Mutating a minibinder against the type IV secretion protein Rhs

The target is the type IV secretion protein Rhs from Sutterellaceae, possibly a single domain of it.

Target sequence: MKDSQEIRTTRRAVIMGLLLAASGAAFADTKFYDRYGSYTGKRTDDGKFYDRYGAYQGKVSKDGKFYDRSGAYQGKQSSDGKYYDRYGAYQGKQSKDGKYYDRNGAYDGKKSKDGKYYDRYGAYQGKAQ

Starting minibinder sequence: MTVRYVIEFVRRMGIHFLEVREKGSRRRIDIPVAAKVGDDREVDLPAGLTEEEIVAEVSRLLA

Predicted structure:
Amino acid sequence: MKDSQEIRTTRRAVIMGLLLAASGAAFADTKFYDRYGSYTGKRTDDGKFYDRYGAYQGKVSKDGKFYDRSGAYQGKQSSDGKYYDRYGAYQGKQSKDGKYYDRNGAYDGKKSKDGKYYDRYGAYQGKAQ
Amino acid sequence: MTVRYVIEFVRRMGIHFLEVREKGSRRRIDIPVAAKVGDDREVDLPAGLTEEEIVAEVSRLLA
């Protein structure tokens, strides 16, 4: 007797599903560490945030919209690097060179190419890797 | 018995962190979050909570 279960999963995806499960290497999570090197949590490749205990802390969708842990919209980052809150009020920006500016245009720190973050005074504050 | 905590949202590394500390202490718990929820505030929590319980309760209190 032939097994037809492969037909349902093989309609167009059976082989892909098995291969994807085996690979597991498509994208890595971004892990966040504080200035003392202690792990604080992560952001998965689909934009979900988790604290160090694994509890969900909200997400950013691929169009740059931020949602809190309850699923409520809280703001966005547009493609030019500008941040807006849930009311549409400008909150600052990240420029392409990694520097951050607050809503008043004042320098608010930078992220270096190795993922390290320095505050407006140049003090190391943690890293993403 | 309760302990007063300070809860602050700060932006680091292009994302928000929720920082939780006992009032008067410099030791804090940093939690990466997708977004700021409301304003910075202070809350009273029961004494004797573990760090994980503090984080869970603070997260529950945020709208």
């Amino acid at each position: 007797m032939k097994d037809s279960q492969e037909i349902r999963t093989t309609r167009r995806a059976v082989i892909m599903g098995l291969l994807l499960a085996a690979s597991g290497a498509a994208f890595a999570d971004t892990k966040f560490y504080d200035r003392y090197g202690s792990y604080t949590g992560k952001r998965t490749d689909d934009g979900k945030f988790y604290d160090r205990y694994g509890a969900y802390q909200g997400k950013v969708s691929k169009d740059g919209k931020f949602y809190d842990r309850s699923g409520a919209y809280q703001g966005k980052q547009s493609s030019d690097g500008k941040y807006y809150d849930r009311y549409g009020a400008y909150q600052g920006k990240q420029s392409k060179d990694g520097k951050y500016y607050d809503r008043n245009g004042a320098y608010d720190g930078k992220k270096s190419k190795d993922g390290k973050y320095y505050d407006r005074y140049g003090a190391y504050q943690g890293k993403a890797q | 018995m309760t302990v007063r905590y300070v809860i602050e949202f700060v932006r680091r590394m292009g994302i928000h962190f929720l920082e939780v500390r006992e009032k008067g202490s410099r030791r804090r718990i940093d939690i990466p979050v997708a977004a700021k929820v409301g304003d910075d505030r202070e809350v009273d929590l029961p004494a004797g909570l573990t760090e994980e319980e503090i984080v869970a309760e603070v997260s529950r209190l945020l709208a």

All structures and binding effects described here are computed predictions, and none has been measured in an experiment.

Does the binder mutation Ala34Met damage binding to the target?

Prediction: It does, and binding suffers badly. The binder's Ala34 sits in a loop against target Phe49, Gly58 and Lys59, with a backbone-to-backbone hydrogen bond to target Gln57. With methionine there, the binder has no reliable placement, probably because such a close approach leaves little room. The starting design stays as the template, the best design so far, on which each variant is built.

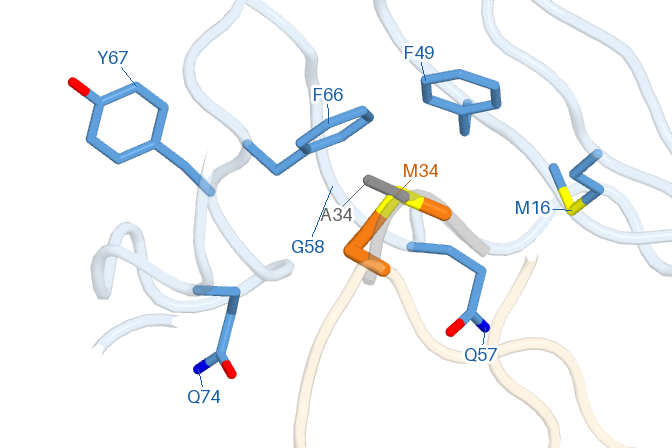
Ala34Met near target Phe49, Gln57, Gly58 and Phe66, with the old side chain gray, the new one orange and target residues blue. Only one of the repeated predictions is pictured each time, with dashes for its possible hydrogen bonds; a bond that most other predictions lack is treated as absent in the text.

What is the expected binding outcome of Glu52Gln + Ala56Met?

Prediction: Probably much weaker binding. On the binder's helix, Glu52 rests against target Tyr53, while Ala56 only grazes target Arg69. The variant yields no trustworthy complex, so the lost charge, the added bulk or both could be responsible.

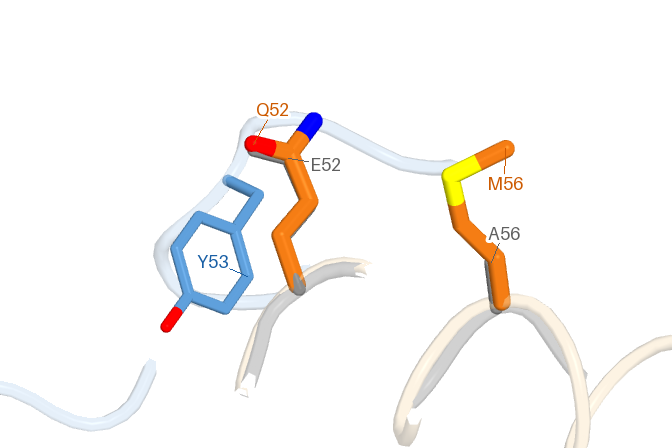
Glu52Gln + Ala56Met near target Tyr53, with the variant overlaid on the template's pose.

Is Gly14Lys + Glu52Phe enhancing, neutral or detrimental for affinity?

Prediction: Strongly detrimental. The backbone of the binder's loop residue Gly14 hydrogen bonds to target Tyr83 and Tyr100, and binder Glu52 lies against target Tyr53. After the two mutations, the binding geometry is uncertain. Lysine may crowd a loop that relies on glycine's small size, but its effect cannot be separated from the phenylalanine's.

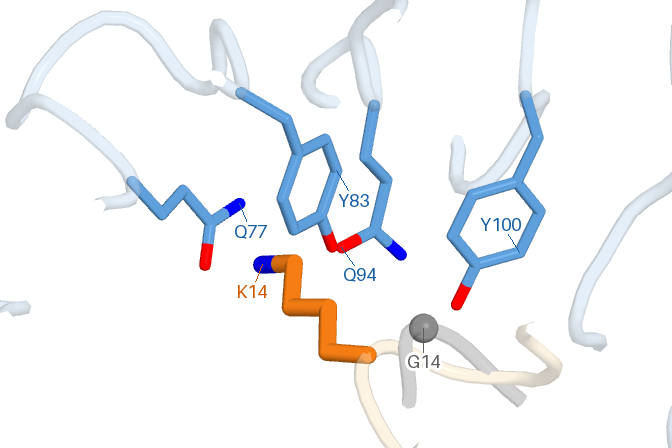
Gly14Lys near target Gln77, Tyr83, Gln94 and Tyr100, with the variant overlaid on the template's pose.

Does Val55Leu harm binding to the target?

Prediction: It does; binding suffers. Val55, on the binder's helix, makes only glancing contact with target Asp51 and Tyr53, yet the leucine variant cannot be placed with confidence. Leucine is also hydrophobic but reaches farther, so the difficulty may be one of shape.

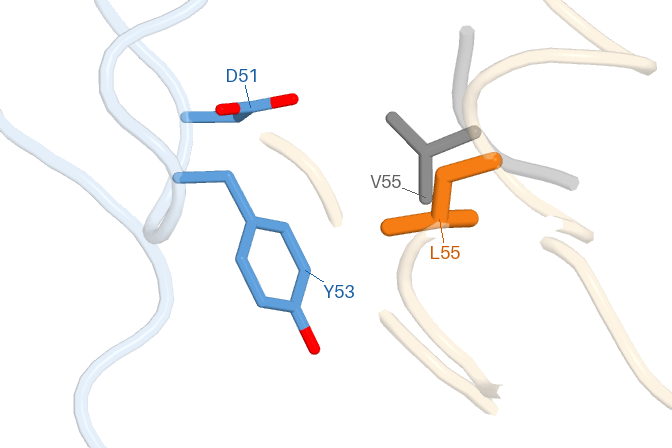
Val55Leu beside target Asp51 and Tyr53.

What is Arg60Ile expected to do to binding?

Prediction: Probably diminish it. The binder's helix residue Arg60 just brushes target Arg69. Removing one of two neighboring positive charges might seem helpful, but the isoleucine variant has no dependable pose. So faint a contact does not explain the loss.

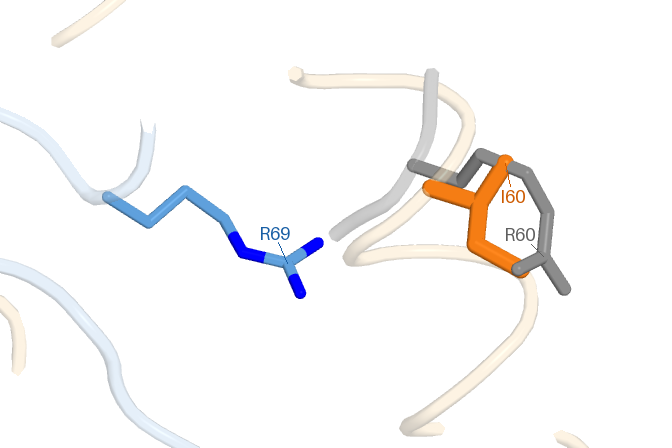
Arg60Ile beside target Arg69.

How does Ser59Asn affect affinity: is it enhancing, neutral or detrimental?

Prediction: Enhancing. On the binder's helix, Ser59 hydrogen bonds to target Gln57 and leans on target Arg69. Asparagine keeps the bond to Gln57 and adds one to target Asp51. Its longer side chain ends in an amide that can donate and accept hydrogen bonds, which plausibly helps it span this polar patch.

Elsewhere, the backbone of binder Met13 gains hydrogen bonds to target Gln94 and Asp108. Binder Arg12 no longer sits near the like charge of target Arg35, though it also loses its packing with target Tyr117. Ser59Asn is carried forward in the new template.

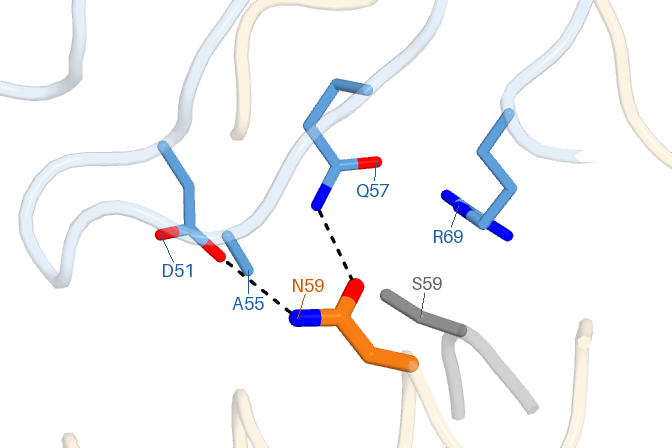
Ser59Asn among target Asp51, Ala55, Gln57 and Arg69.

Does Gly14Met damage binding relative to this template?

Prediction: It does, severely. Glycine's backbone hydrogen bond to target Tyr83 gives way to methionine packing against target Tyr83, Gly92 and Tyr100. Next door, binder Met13 loses its backbone bonds to target Gln94 and Asp108. Together with the earlier lysine variant, this suggests that a long side chain here disturbs the loop more than extra packing can repay.

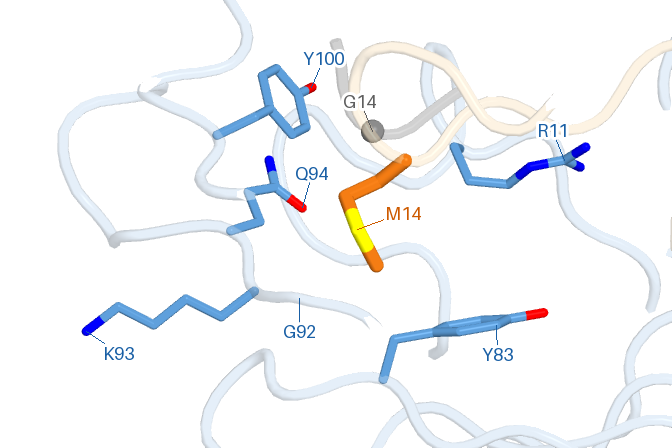
Gly14Met near target Tyr83, Gly92, Gln94 and Tyr100.

What binding outcome is expected from His16Phe?

Prediction: Probably improved binding. His16, in the binder's second strand, lies against target Phe66 and Tyr83, whereas phenylalanine makes no lasting target contact. The benefit may therefore be indirect, with the more hydrophobic ring changing how the strand and adjacent loop settle.

In keeping with that idea, binder Arg12 regains target Tyr117, and binder Met13 settles against target Gly126 and Lys127 while giving up its backbone bonds to target Gln94 and Asp108. His16Phe joins Ser59Asn in the template.

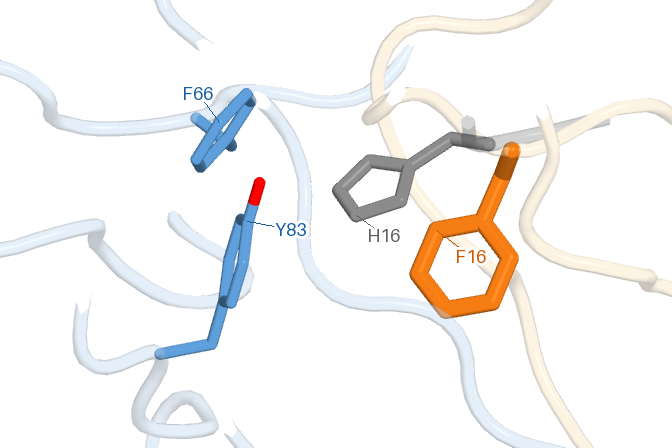
His16Phe beside target Phe66 and Tyr83.

Is the effect of Arg12Glu + Val37Asp on affinity enhancing, neutral or detrimental?

Prediction: Detrimental, by a wide margin. Arg12, in the binder's first strand, contacts target Tyr117 and hydrogen bonds to target Gln125. Glutamate instead ends up near target Asp108 and Asp119. The binder's loop residue Val37 touches target Asp68, and aspartate puts a negative charge against that acid, although it also forms a salt bridge with target Arg69.

The binder shifts on the target as well. Charge repulsion is a reasonable explanation at either site, but neither mutation is tested alone.

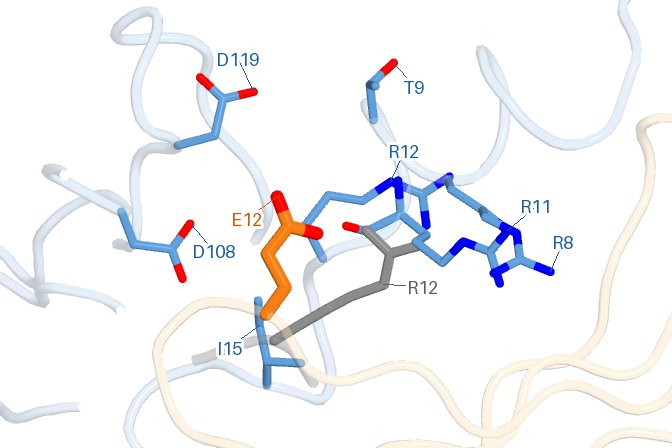
Arg12Glu near target Arg8, Arg11, Asp108 and Asp119, with the template overlaid on the variant's pose.

Does Asp30Ser weaken binding to the target?

Prediction: It does; binding declines. Asp30, in the binder's third strand, rests on target Thr40, close to the like charge of target Asp34. Serine removes that pairing but hardly reaches Thr40, and binder Arg12 again comes near the positive charge of target Arg35. These costs seem to outweigh any relief from removing the acid.

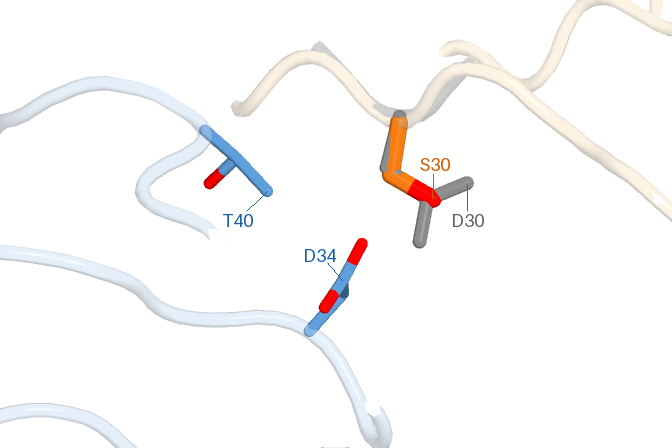
Asp30Ser beside target Asp34 and Thr40.

What is the expected effect of Ala35Lys + Lys36Ser on binding?

Prediction: Probably a large loss. In this binder loop, position 35 touches target Gln74 as either alanine or lysine. Lys36 only skims that glutamine, while serine hydrogen bonds to the backbone of target Gln74 and Tyr84 and contacts target Gly75.

The preceding stretch fares less well. Binder Pro32 leaves target Thr40, binder Val33 leaves target Gln57, and binder Ala34 loses its backbone bond to the same Gln57. The pair appears to gain new contacts at the expense of more valuable ones.

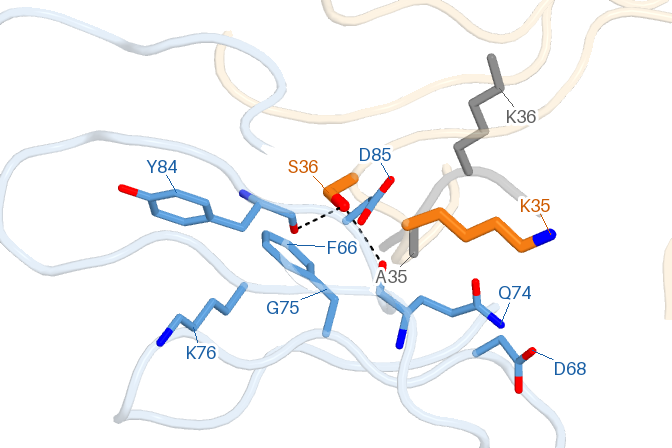
Ala35Lys + Lys36Ser near target Gln74, Gly75 and Tyr84, with the template overlaid on the variant's pose.

Should Arg12Leu + Glu52Met be classed as enhancing, neutral or detrimental?

Prediction: Highly detrimental. Binder Arg12 meets target Tyr117 and Gln125, and binder Glu52 meets target Tyr53. With both charged residues made hydrophobic, no convincing bound arrangement emerges. Leucine cannot reproduce arginine's side-chain hydrogen bonding, which may contribute, but the methionine could matter just as much.

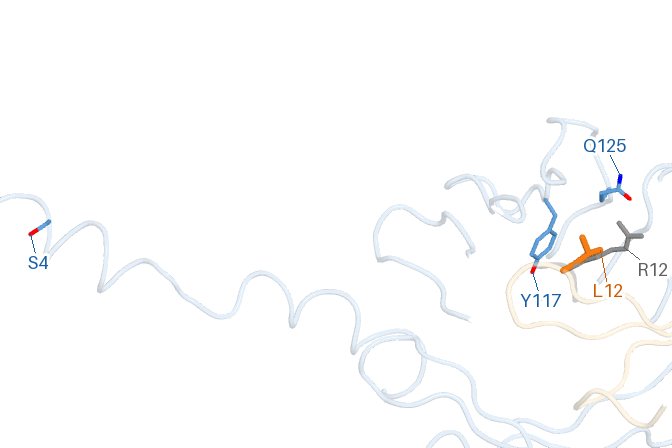
Arg12Leu near target Ser4, Tyr117 and Gln125.

Does Met13Arg impair binding to the target?

Prediction: It does; binding falls sharply. The binder's loop residue Met13 lies across target Tyr117, Gly126, Lys127 and Ala128. Arginine keeps Tyr117 and contacts target Tyr100 through packing and a backbone hydrogen bond, but abandons the rest of the patch. A flexible, uncharged side chain probably suits that surface better, especially beside a target lysine.

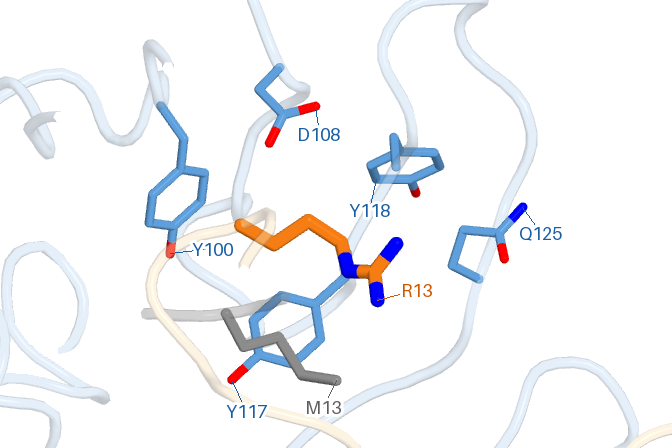
Met13Arg near target Tyr100, Asp108 and Tyr117, with the template overlaid on the variant's pose.

How is binding expected to respond to Phe9Asn + Val33Met?

Prediction: It probably improves. Position 9, in the binder's first strand, has no persistent target contact before or after. Position 33, in the third strand, rests on target Gln57 as either valine or methionine. Nearby, binder Ala35 picks up target Asp68, and binder Val37 moves from that residue to target Arg69.

Binder Asp30 also escapes the like charge of target Asp34, while binder Gly14 loses its bond to target Tyr83. A subtle reseating may account for the gain, though neither mutation can be credited alone. Both enter the template.

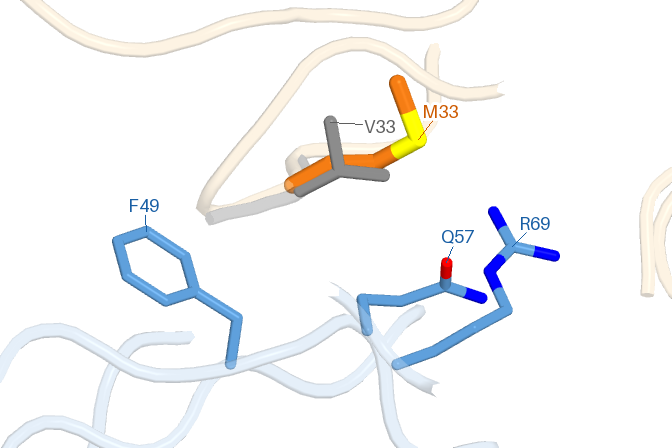
Val33Met near target Phe49, Gln57 and Arg69.

Is Arg11Val + Asp30Thr enhancing, neutral or detrimental at the interface?

Prediction: Strongly detrimental. Arg11, in the binder's first strand, has only marginal contact with target Tyr83, Gln91 and Tyr117 in this template, while binder Asp30 still rests on target Thr40. The variant's position on the target is unresolved. The earlier Asp30Ser result makes losing the aspartate a plausible contributor, but the share due to Arg11Val is unknown.

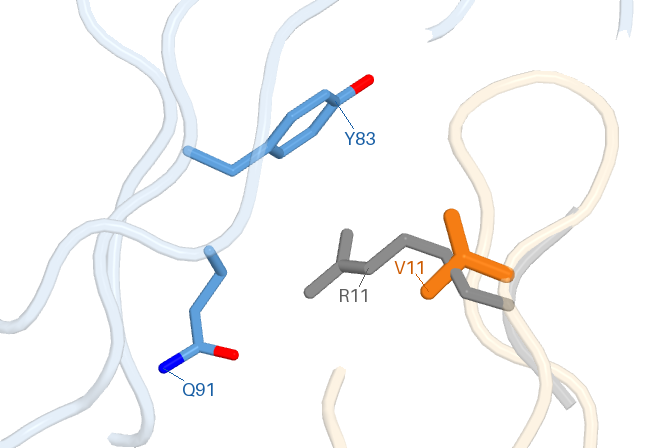
Arg11Val beside target Tyr83 and Gln91.

Does Ile15Val damage binding to the target?

Prediction: It does, and the loss is large. From the binder's second strand, Ile15 reaches both Phe32 and Phe49 of the target. Valine, smaller by a single carbon, keeps only Phe49. That extra reach seems necessary to fill the hydrophobic space by the two rings.

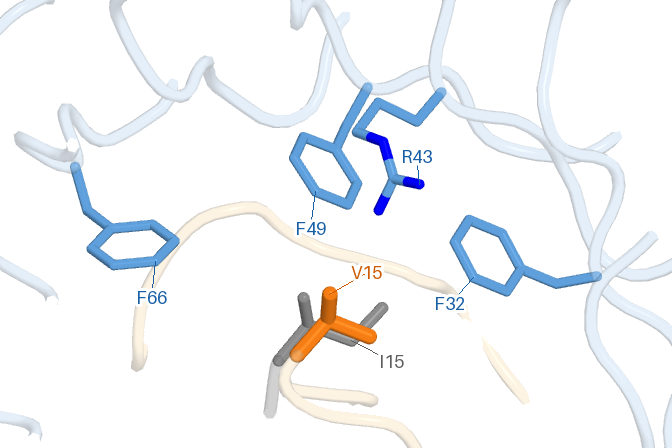
Ile15Val among target Phe32, Arg43, Phe49 and Phe66.

What is the expected binding outcome of Phe17Asp?

Prediction: Probably greatly diminished binding. Phe17, also in the binder's second strand, sits against target Phe32, and the aspartate variant finds no well-defined place on the target. The likely cost is twofold: an aromatic contact disappears, and a charge that prefers water faces a hydrophobic ring.

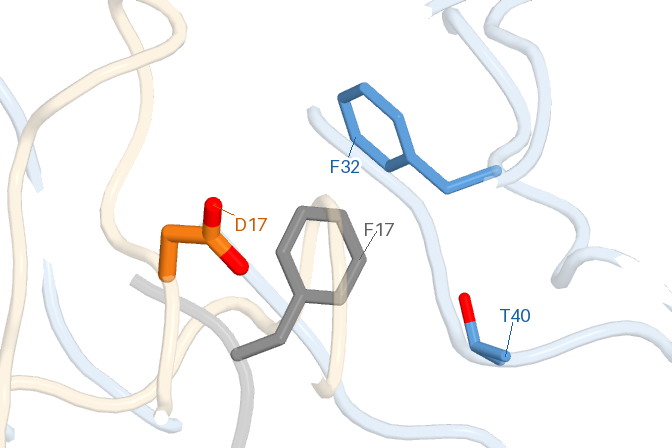
Phe17Asp beside target Phe32 and Thr40.

The best design overall carries Phe9Asn + His16Phe + Val33Met + Ser59Asn. It is predicted to bind far better than the starting design, and its interface is modelled with confidence.

Final minibinder sequence: MTVRYVIENVRRMGIFFLEVREKGSRRRIDIPMAAKVGDDREVDLPAGLTEEEIVAEVNRLLA

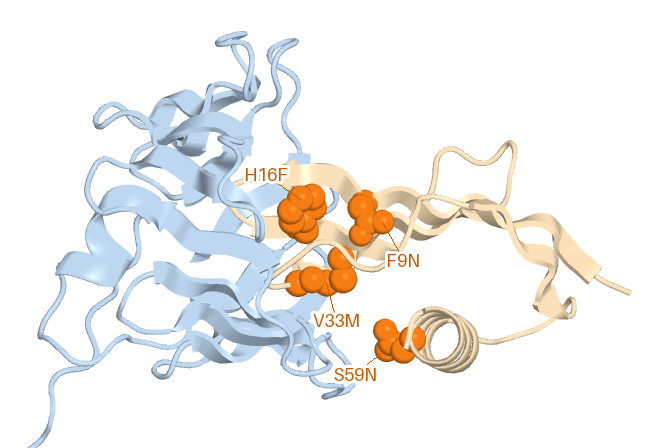
The whole final complex, with the target pale blue, the binder pale orange and side chains that differ from the start as orange spheres.

For this target, the predictions favor a binder that covers target Phe32 and Phe49 with well-fitted hydrophobic residues: Ile15, Phe17, Pro32 and a small Ala34 whose backbone pairs with target Gln57. They also favor a flexible, uncharged Met13 across target Tyr117 and Gly126 to Ala128, followed by glycine at binder position 14.

On the binder's helix, the preference is for an amide at position 59, where asparagine ends up hydrogen bonding to target Asp51, Gln57 and Arg69, while binder Glu51, Glu52 and Val55 rest on target Tyr53. Binder Phe16 and the pairing of Asn9 with Met33 are favored too, perhaps indirectly. Binder Asp30 and Arg60 are worth keeping, as are Arg12 and Glu52, although the evidence for those last two comes only from paired mutations.

The predictions argue against long side chains at binder positions 14 and 34, a shorter one at 15, leucine at 55, arginine at 13 and aspartate at 17. They also caution against adding acids near the target's aspartates, and against loop changes that win new contacts by pulling the binder's backbone away from target Gln57.